Q: The target is a nucleotidyltransferase domain-containing protein from an uncultured Acetatifactor species: MGELPGMCELVRLDSSTTVYVADIKSGTISQIPELASLCPKIDFIYLFGSCLETRCTNDSDIDLAIIANIGMSKLINSKGFREFKEKLYNIDIDQDYDFLYFRSVEQIKNSPDFVCRDIIDKGKIIYEKEL

The starting binder is a nanobody: QVQLQESGGGLVQAGGSLRLSCAASGSTFSFQIAGWYRQAPGKEREFVAAILSRGRTYYADSVKGRFTISRDNAKNTVYLQMNSLKPEDTAVYYCAVFPSDDEPDNYWGQGTQVTVSS

In silico complex, binder last:
């Protein structure tokens, strides 16, 4: 018998990590680190939400928490970040994203917000800027 | 400084409906995450619903299918439509916004009482 309808499998994102993601999104997600490197102002990216779970579907958003110590306003107005988003959207024009912005991992850890707890407890770092 | 004011609470019979509103005032900023939390007497505050800037929503399992969160960015207001209310929904309901920018703390409203009689 084939797989259950509406369920995906978790696959390793690439050979260099232990991060597992929904197979139906892995091709797109695996490209994020290289695209993120185009923006030197991005410090980290967390993946969270359904792309880490078997309940992920083709219609699911890719949920990203972007860590940049310069702050959201400076980040989103930078040329590097606009290029990152443009190239990201061009991978699959039908793929939607949710972006959350934080100055630090500590900002997320210190928040009682449900979504922030989800990022910390279940989220996975998929990009970290080289020092 | 952002100030949040909840309204729309009150006494309602089981099976009834209420709509809570949370209006934001003070300094203008973009909300990334807005949400509703509730606290019954003698219990810990618990998550009810959240909405992200693109409109994606999250719900506690106990309220899924009965409650709907929404926002009106033009009015800086977040809503919670509560249908099919049950006595266990009785609580003080708090609005919260969680900025991602220079704000070190989350902003909370003072709360509005919801009482569901059996």
């Amino acid at each position: 018998m084939g797989e259950l309808p509406g369920m995906c499998e978790l696959v390793r994102l690439d050979s260099s990590t232990t991060v597992y993601v929904a197979d139906i999104k892995s091709g797109t997600i695996s490209q994020i680190p290289e695209l993120a490197s185009l923006c030197p102002k991005i410090d980290f990216i967390y993946l969270f939400g359904s792309c880490l779970e078997t309940r992920c579907t083709n219609d699911s958003d890719i949920d990203l928490a972007i860590i940049a110590n310069i702050g959201m306003s400076k980040l989103i107005n930078s040329k590097g970040f606009r290029e990152f988003k443009e190239k990201l959207y061009n991978i699959d024009i039908d793929q939607d994203y949710d972006f959350l912005y934080f100055r630090s991992v500590e900002q997320i850890k210190n928040s009682p917000d449900f979504v922030c707890r989800d990022i910390i407890d279940k989220g996975k770092i998929i990009y970290e800027k080289e020092l | 400084q952002v100030q949040l004011q909840e309204s729309g609470g009150g006494l309602v019979q089981a099976g009834g409906s209420l709509r809570l509103s949370c209006a934001a005032s003070g300094s203008t900023f973009s909300f990334q995450i807005a949400g509703w939390y509730r606290q019954a007497p003698g219990k810990e505050r618990e998550f009810v619903a959240a909405i992200l800037s693109r409109g994606r929503t999250y719900y506690a399992d106990s309220v899924k299918g009965r409650f709907t969160i929404s926002r009106d960015n033009a009015k800086n207001t977040v809503y919670l439509q509560m249908n099919s209310l049950k006595p266990e929904d009785t609580a003080v309901y708090y609005c919260a916004v969680f900025p991602s920018d220079d704000e070190p703390d989350n902003y909370w409203g003072q709360g509005t009482q919801v009482t569901v009689s059996s």

Where do they meet?

A: The binder covers the target strand D98 to F102 and a loop and helix spanning S111 to V115. Numbering is sequential along each chain, not by antibody convention. All structures and effects of sequence changes here are computed, not measured.

Q: The first mutant combines L52I in CDR2 with S100G and E103P in CDR3. L52 rests on target D98 and V115, while S100 and E103 graze target M72 and Q107, respectively. Is it predicted to outperform the start at binding?

A: Yes, and it becomes the reference, the design that replacements build on. I52 lies against target D98 and L100, G100 skims target M72 and Y101, and P103 has no lasting contact. Binder D101 and P104 gain hydrogen bonds to target S73 and Q107. Glycine and proline may reshape CDR3, but no single replacement can be credited.

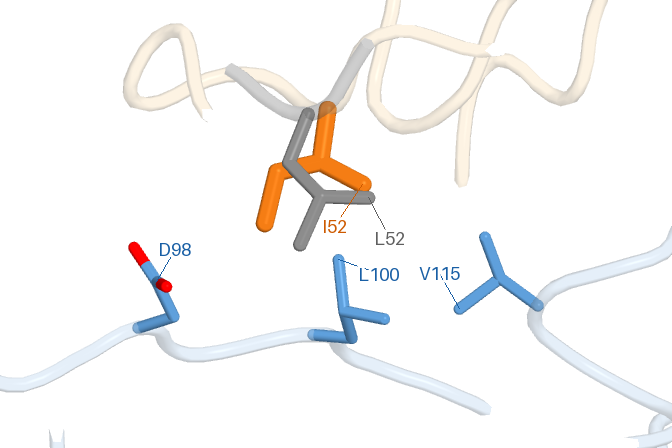
L52I beside target D98, L100 and V115, with the old side chain gray, the new one orange and target residues blue. Throughout, dashed lines are the polar contacts of just the one model drawn; the description keeps to bonds found in a majority of the models.

Q: Q32 in CDR1 touches target M72, L100 and Y101, and hydrogen-bonds to the Y101 backbone. Should Q32L bind worse than the reference?

A: Yes, far worse in the prediction, with no reliable placement on the target. Leucine cannot supply glutamine's side-chain hydrogen bond, which probably matters here.

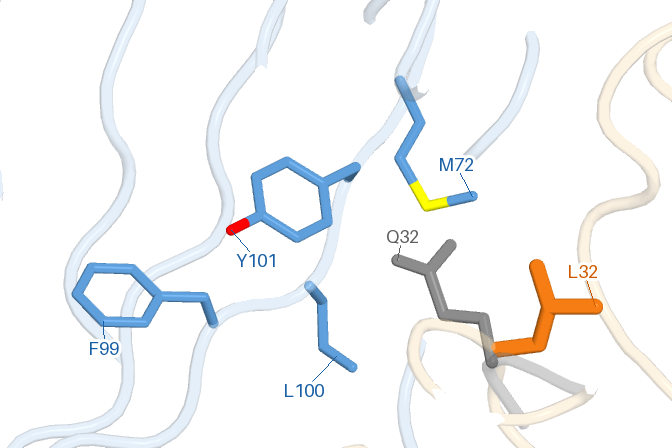
Q32L with target M72, L100 and Y101.

Q: Binder G100 only brushes target M72 and Y101. With G100D, is predicted binding tightened or loosened?

A: Loosened, by the look of it. D100 settles against target M72, but binder D101 loses its salt bridge to target R103. The added charge or reduced flexibility may disturb the loop.

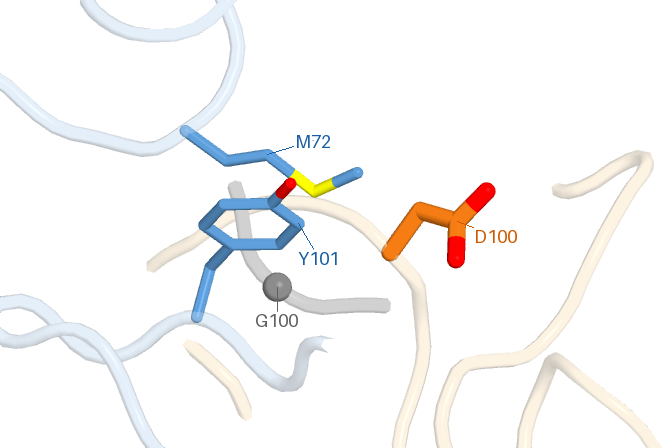
G100D with target M72 and Y101.

Q: Binder I52 contacts target D98 and L100, G100 grazes target M72 and Y101, and N106 in CDR3 skims target S111 to D113. Does a mutant with I52V, G100Y and N106G outperform the reference?

A: No, it is predicted to underperform. V52 keeps only target L100, Y100 leans on target M72 and Y101, and G106 has no steady partner. Binder F98 shifts from target F102 and Q107 to D113, and the hydrogen bond to target S73's backbone disappears. CDR3 may sit less well, though the causes cannot be separated.

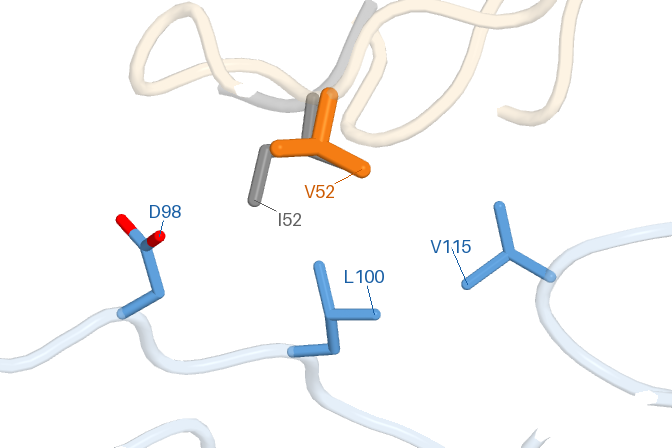
I52V with target D98, L100 and V115.

Q: I33 in CDR1 nestles among target L100, D113 and V115. Is I33D expected to bind worse than the reference?

A: Yes, far worse, and no dependable pose emerges. Aspartate likely puts a charge against hydrophobic side chains and near the acidic target D113.

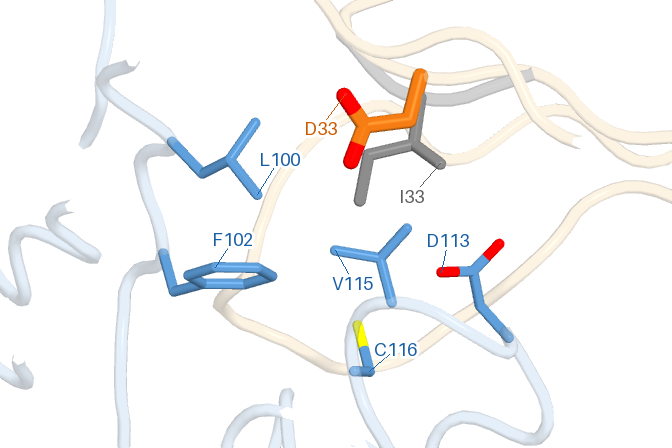
I33D laid onto the reference pose, with target L100, D113 and V115.

Q: Take I52V, G100E and P104S together. I52 meets target D98 and L100, and G100 brushes target M72 and Y101. P104 in CDR3 rests on target R103, its backbone hydrogen-bonding to target Q107. Is binding tightened or loosened?

A: Greatly loosened, as modelled, with a pose too uncertain for reading contacts. An acid at binder position 100 is already unfavorable alone, and losing proline may slacken the loop, but neither effect is isolated here.

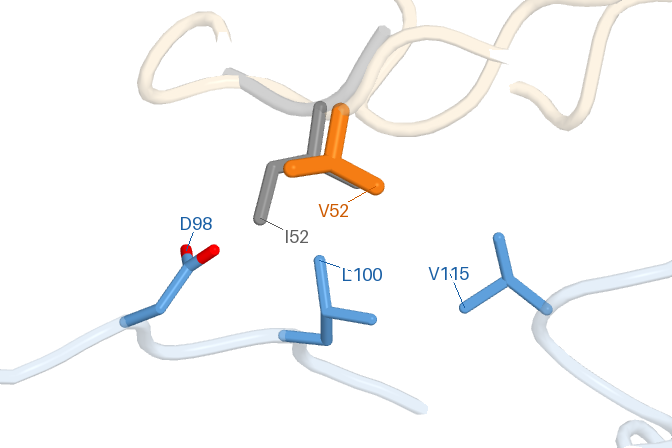
I52V beside target D98, L100 and V115.

Q: Binder Q32 lies against target M72 and L100 and bonds to the backbone of target Y101. Does Q32F outperform the reference?

A: No, it is predicted to underperform badly, without a trustworthy pose. As with leucine, hydrophobic bulk apparently cannot substitute for the amide.

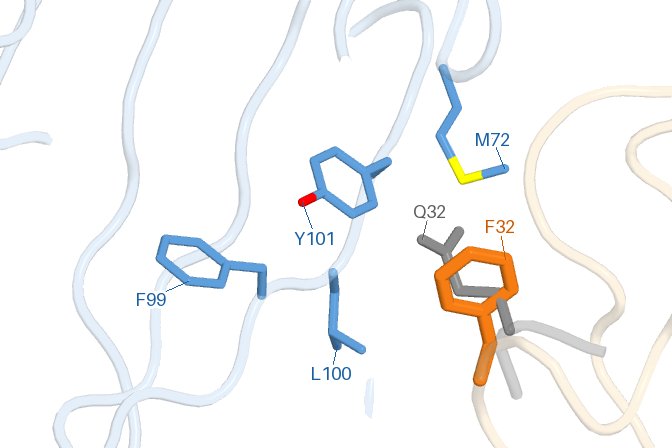
Q32F with target M72, L100 and Y101.

Q: I33L changes the isoleucine touching target L100, D113 and V115 to its isomer. Should it bind worse than the reference?

A: Yes, it is predicted to bind worse. L33 keeps the same partners, but binder D101 and P104 lose their hydrogen bonds to target S73 and Q107. Isoleucine's branching may seat the binder better, though the local contacts don't explain the difference.

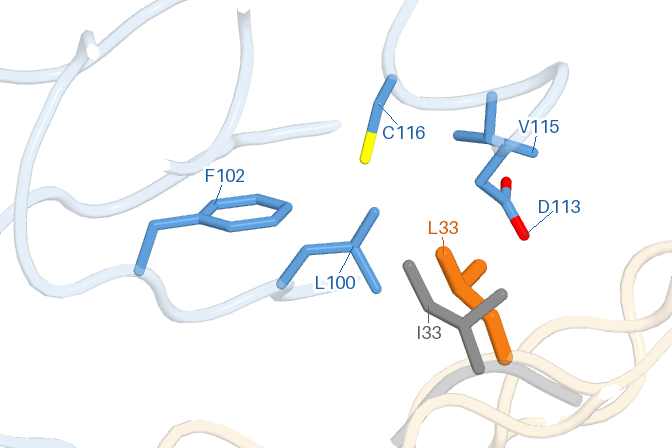
I33L with target L100, D113 and V115.

Q: R54 in CDR2 forms salt bridges with target D61, D96 and D98 and hydrogen-bonds to target Y97's backbone. With R54Q, is predicted binding tightened or loosened?

A: Seemingly neither, so the reference stays. Q54 touches target D98 and hydrogen-bonds to target F99's backbone. The salt bridges may bring little net benefit.

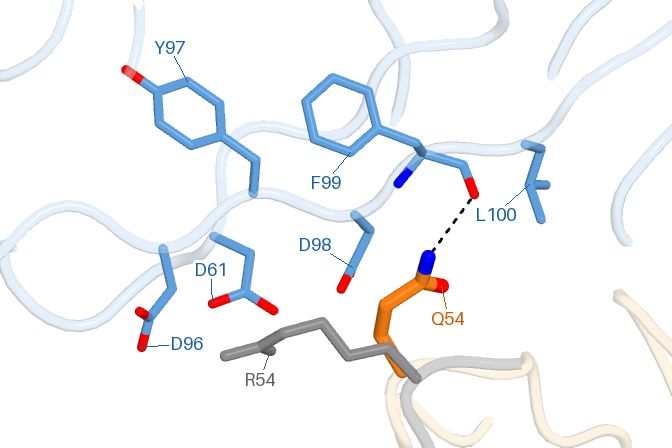
R54Q with target D61, D96, D98 and F99.

Q: R54H replaces that same arginine, with its bonds to the target's aspartates and Y97. Does this mutant outperform the reference?

A: No, they are predicted to perform alike, and it is not kept. H54 lies against target D98 and hydrogen-bonds to it, again suggesting that arginine's charge is dispensable.

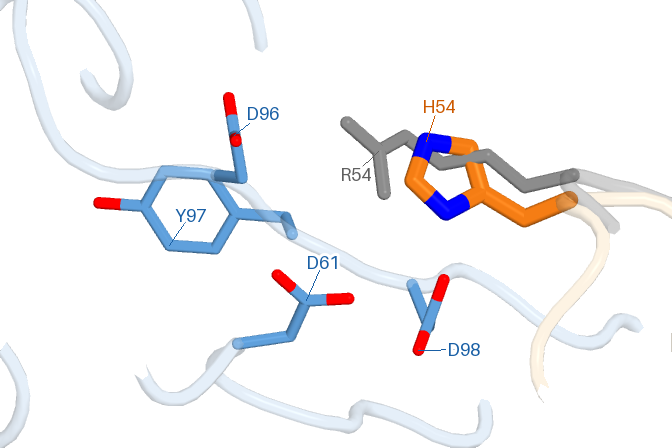
R54H with target D61, D96, Y97 and D98.

Q: Binder I33 still sits among target L100, D113 and V115. Is I33E expected to bind worse than the reference?

A: Yes, far worse, and its placement is unresolved. Glutamate is longer than aspartate but presumably brings the same mismatch of charge.

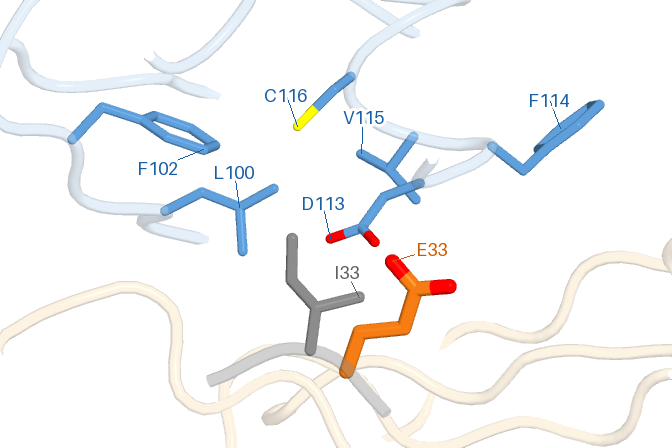
I33E with target L100, D113 and V115.

Q: F98 in CDR3 rests against target F102 and Q107. With F98Y, is binding tightened or loosened?

A: Tightened, according to the prediction, and this becomes the reference. Y98 keeps target F102 while hydrogen-bonding to target Q107 and the backbone of target Y101. Binder N106 also settles on target P112. The new hydroxyl's bonds plausibly outweigh the loss of binder D101's salt bridge to target R103 and binder P104's bond to target Q107.

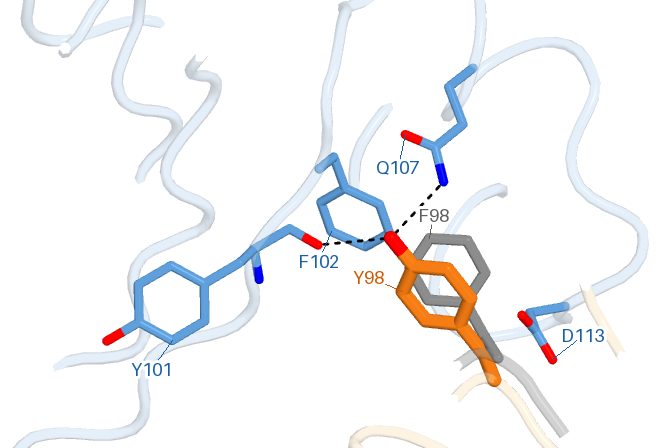
F98Y with target Y101, F102 and Q107.

Q: Binder I52 now touches target D98 and V115. Does I52T outperform the new reference?

A: No, it is predicted to underperform. T52 hydrogen-bonds to target D98, and binder P104 regains its bond to target Q107, but contact with target V115 goes. A larger hydrophobic side chain seems more useful here.

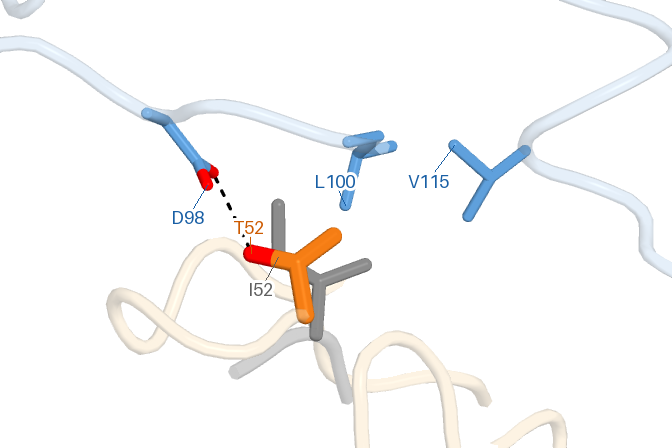
I52T with target D98, L100 and V115.

Q: Consider Y98F, D101E and D102R, all in CDR3. Y98 touches target F102 and bonds to target Y101 and Q107, D101 hydrogen-bonds to target M72 and S73, and D102 pairs with target R103. Should this mutant bind worse?

A: Yes, its computed binding is worse. F98 lacks the hydroxyl's bonds, E101 holds only target S73, and R102 merely grazes target R103, which gains a salt bridge with binder D105. Lost hydrogen bonds and charge repulsion could both contribute.

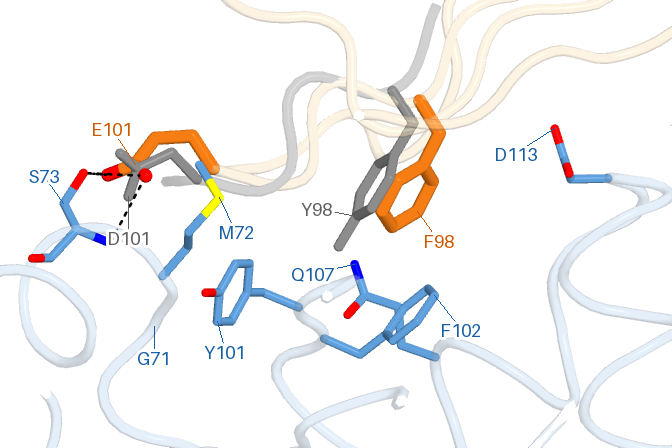
D101E and Y98F with target M72, S73, Y101, F102 and Q107.

Q: With D102G alone, replacing the aspartate salt-bridged to target R103, is predicted binding tightened or loosened?

A: Loosened by a wide margin. G102 makes no stable contact, and binder N106 leaves target P112. Binder D101 takes over the pairing with target R103, apparently an inadequate substitute, and glycine may also make the loop too mobile.

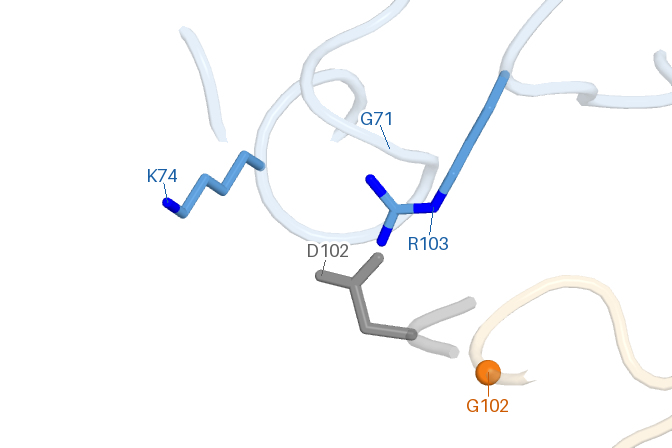
D102G with target G71, K74 and R103.

Q: In the reference, R54 pairs with target D61 and D96, touches target D98 and bonds to target Y97's backbone. Does R54G outperform it?

A: Yes, it is predicted to bind better and becomes the reference. G54 only skims target D61 and D98, while binder P104 comes to rest on target Q107. The contacts hardly explain the gain. Since glutamine and histidine make little difference, glycine's small size or backbone freedom may be what helps.

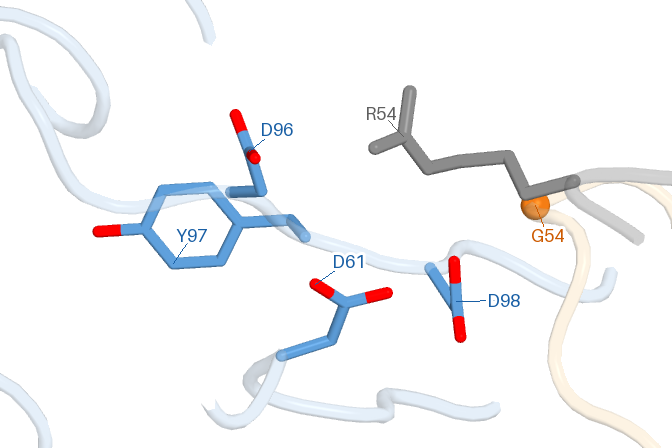
R54G with target D61, D96, Y97 and D98.

Q: Which design is best overall?

A: The one carrying L52I, R54G, F98Y, S100G and E103P, which has a confidently modelled interface and is predicted to bind far better than the start: QVQLQESGGGLVQAGGSLRLSCAASGSTFSFQIAGWYRQAPGKEREFVAAIISGGRTYYADSVKGRFTISRDNAKNTVYLQMNSLKPEDTAVYYCAVYPGDDPPDNYWGQGTQVTVSS

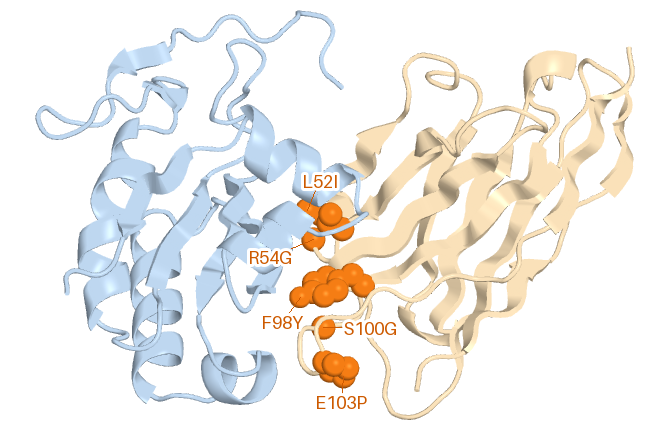
The whole final complex, with the target pale blue, the binder pale orange and side chains that differ from the start as orange spheres.

Q: What does this target want from a binder?

A: The predictions favor hydrogen bonds to the backbone of target Y101 from binder Q32 and Y98, hydrophobic cover of target L100 and V115 by binder I33 and I52, and an acid at binder 102 facing target R103. Binder Y37, F47 and Y58 surround target F114, binder W108 meets target P112, and binder R56 pairs with target D63, though no mutant tests these.

They also favor glycine at binder 54 and, less certainly, at 100. They disfavor leucine or phenylalanine at 32, acids at 33 or 100, even leucine at 33, threonine at 52 and glycine at 102. A modelled salt bridge is not enough reason to keep a residue: swapping in glycine helps at 54 but hurts badly at 102.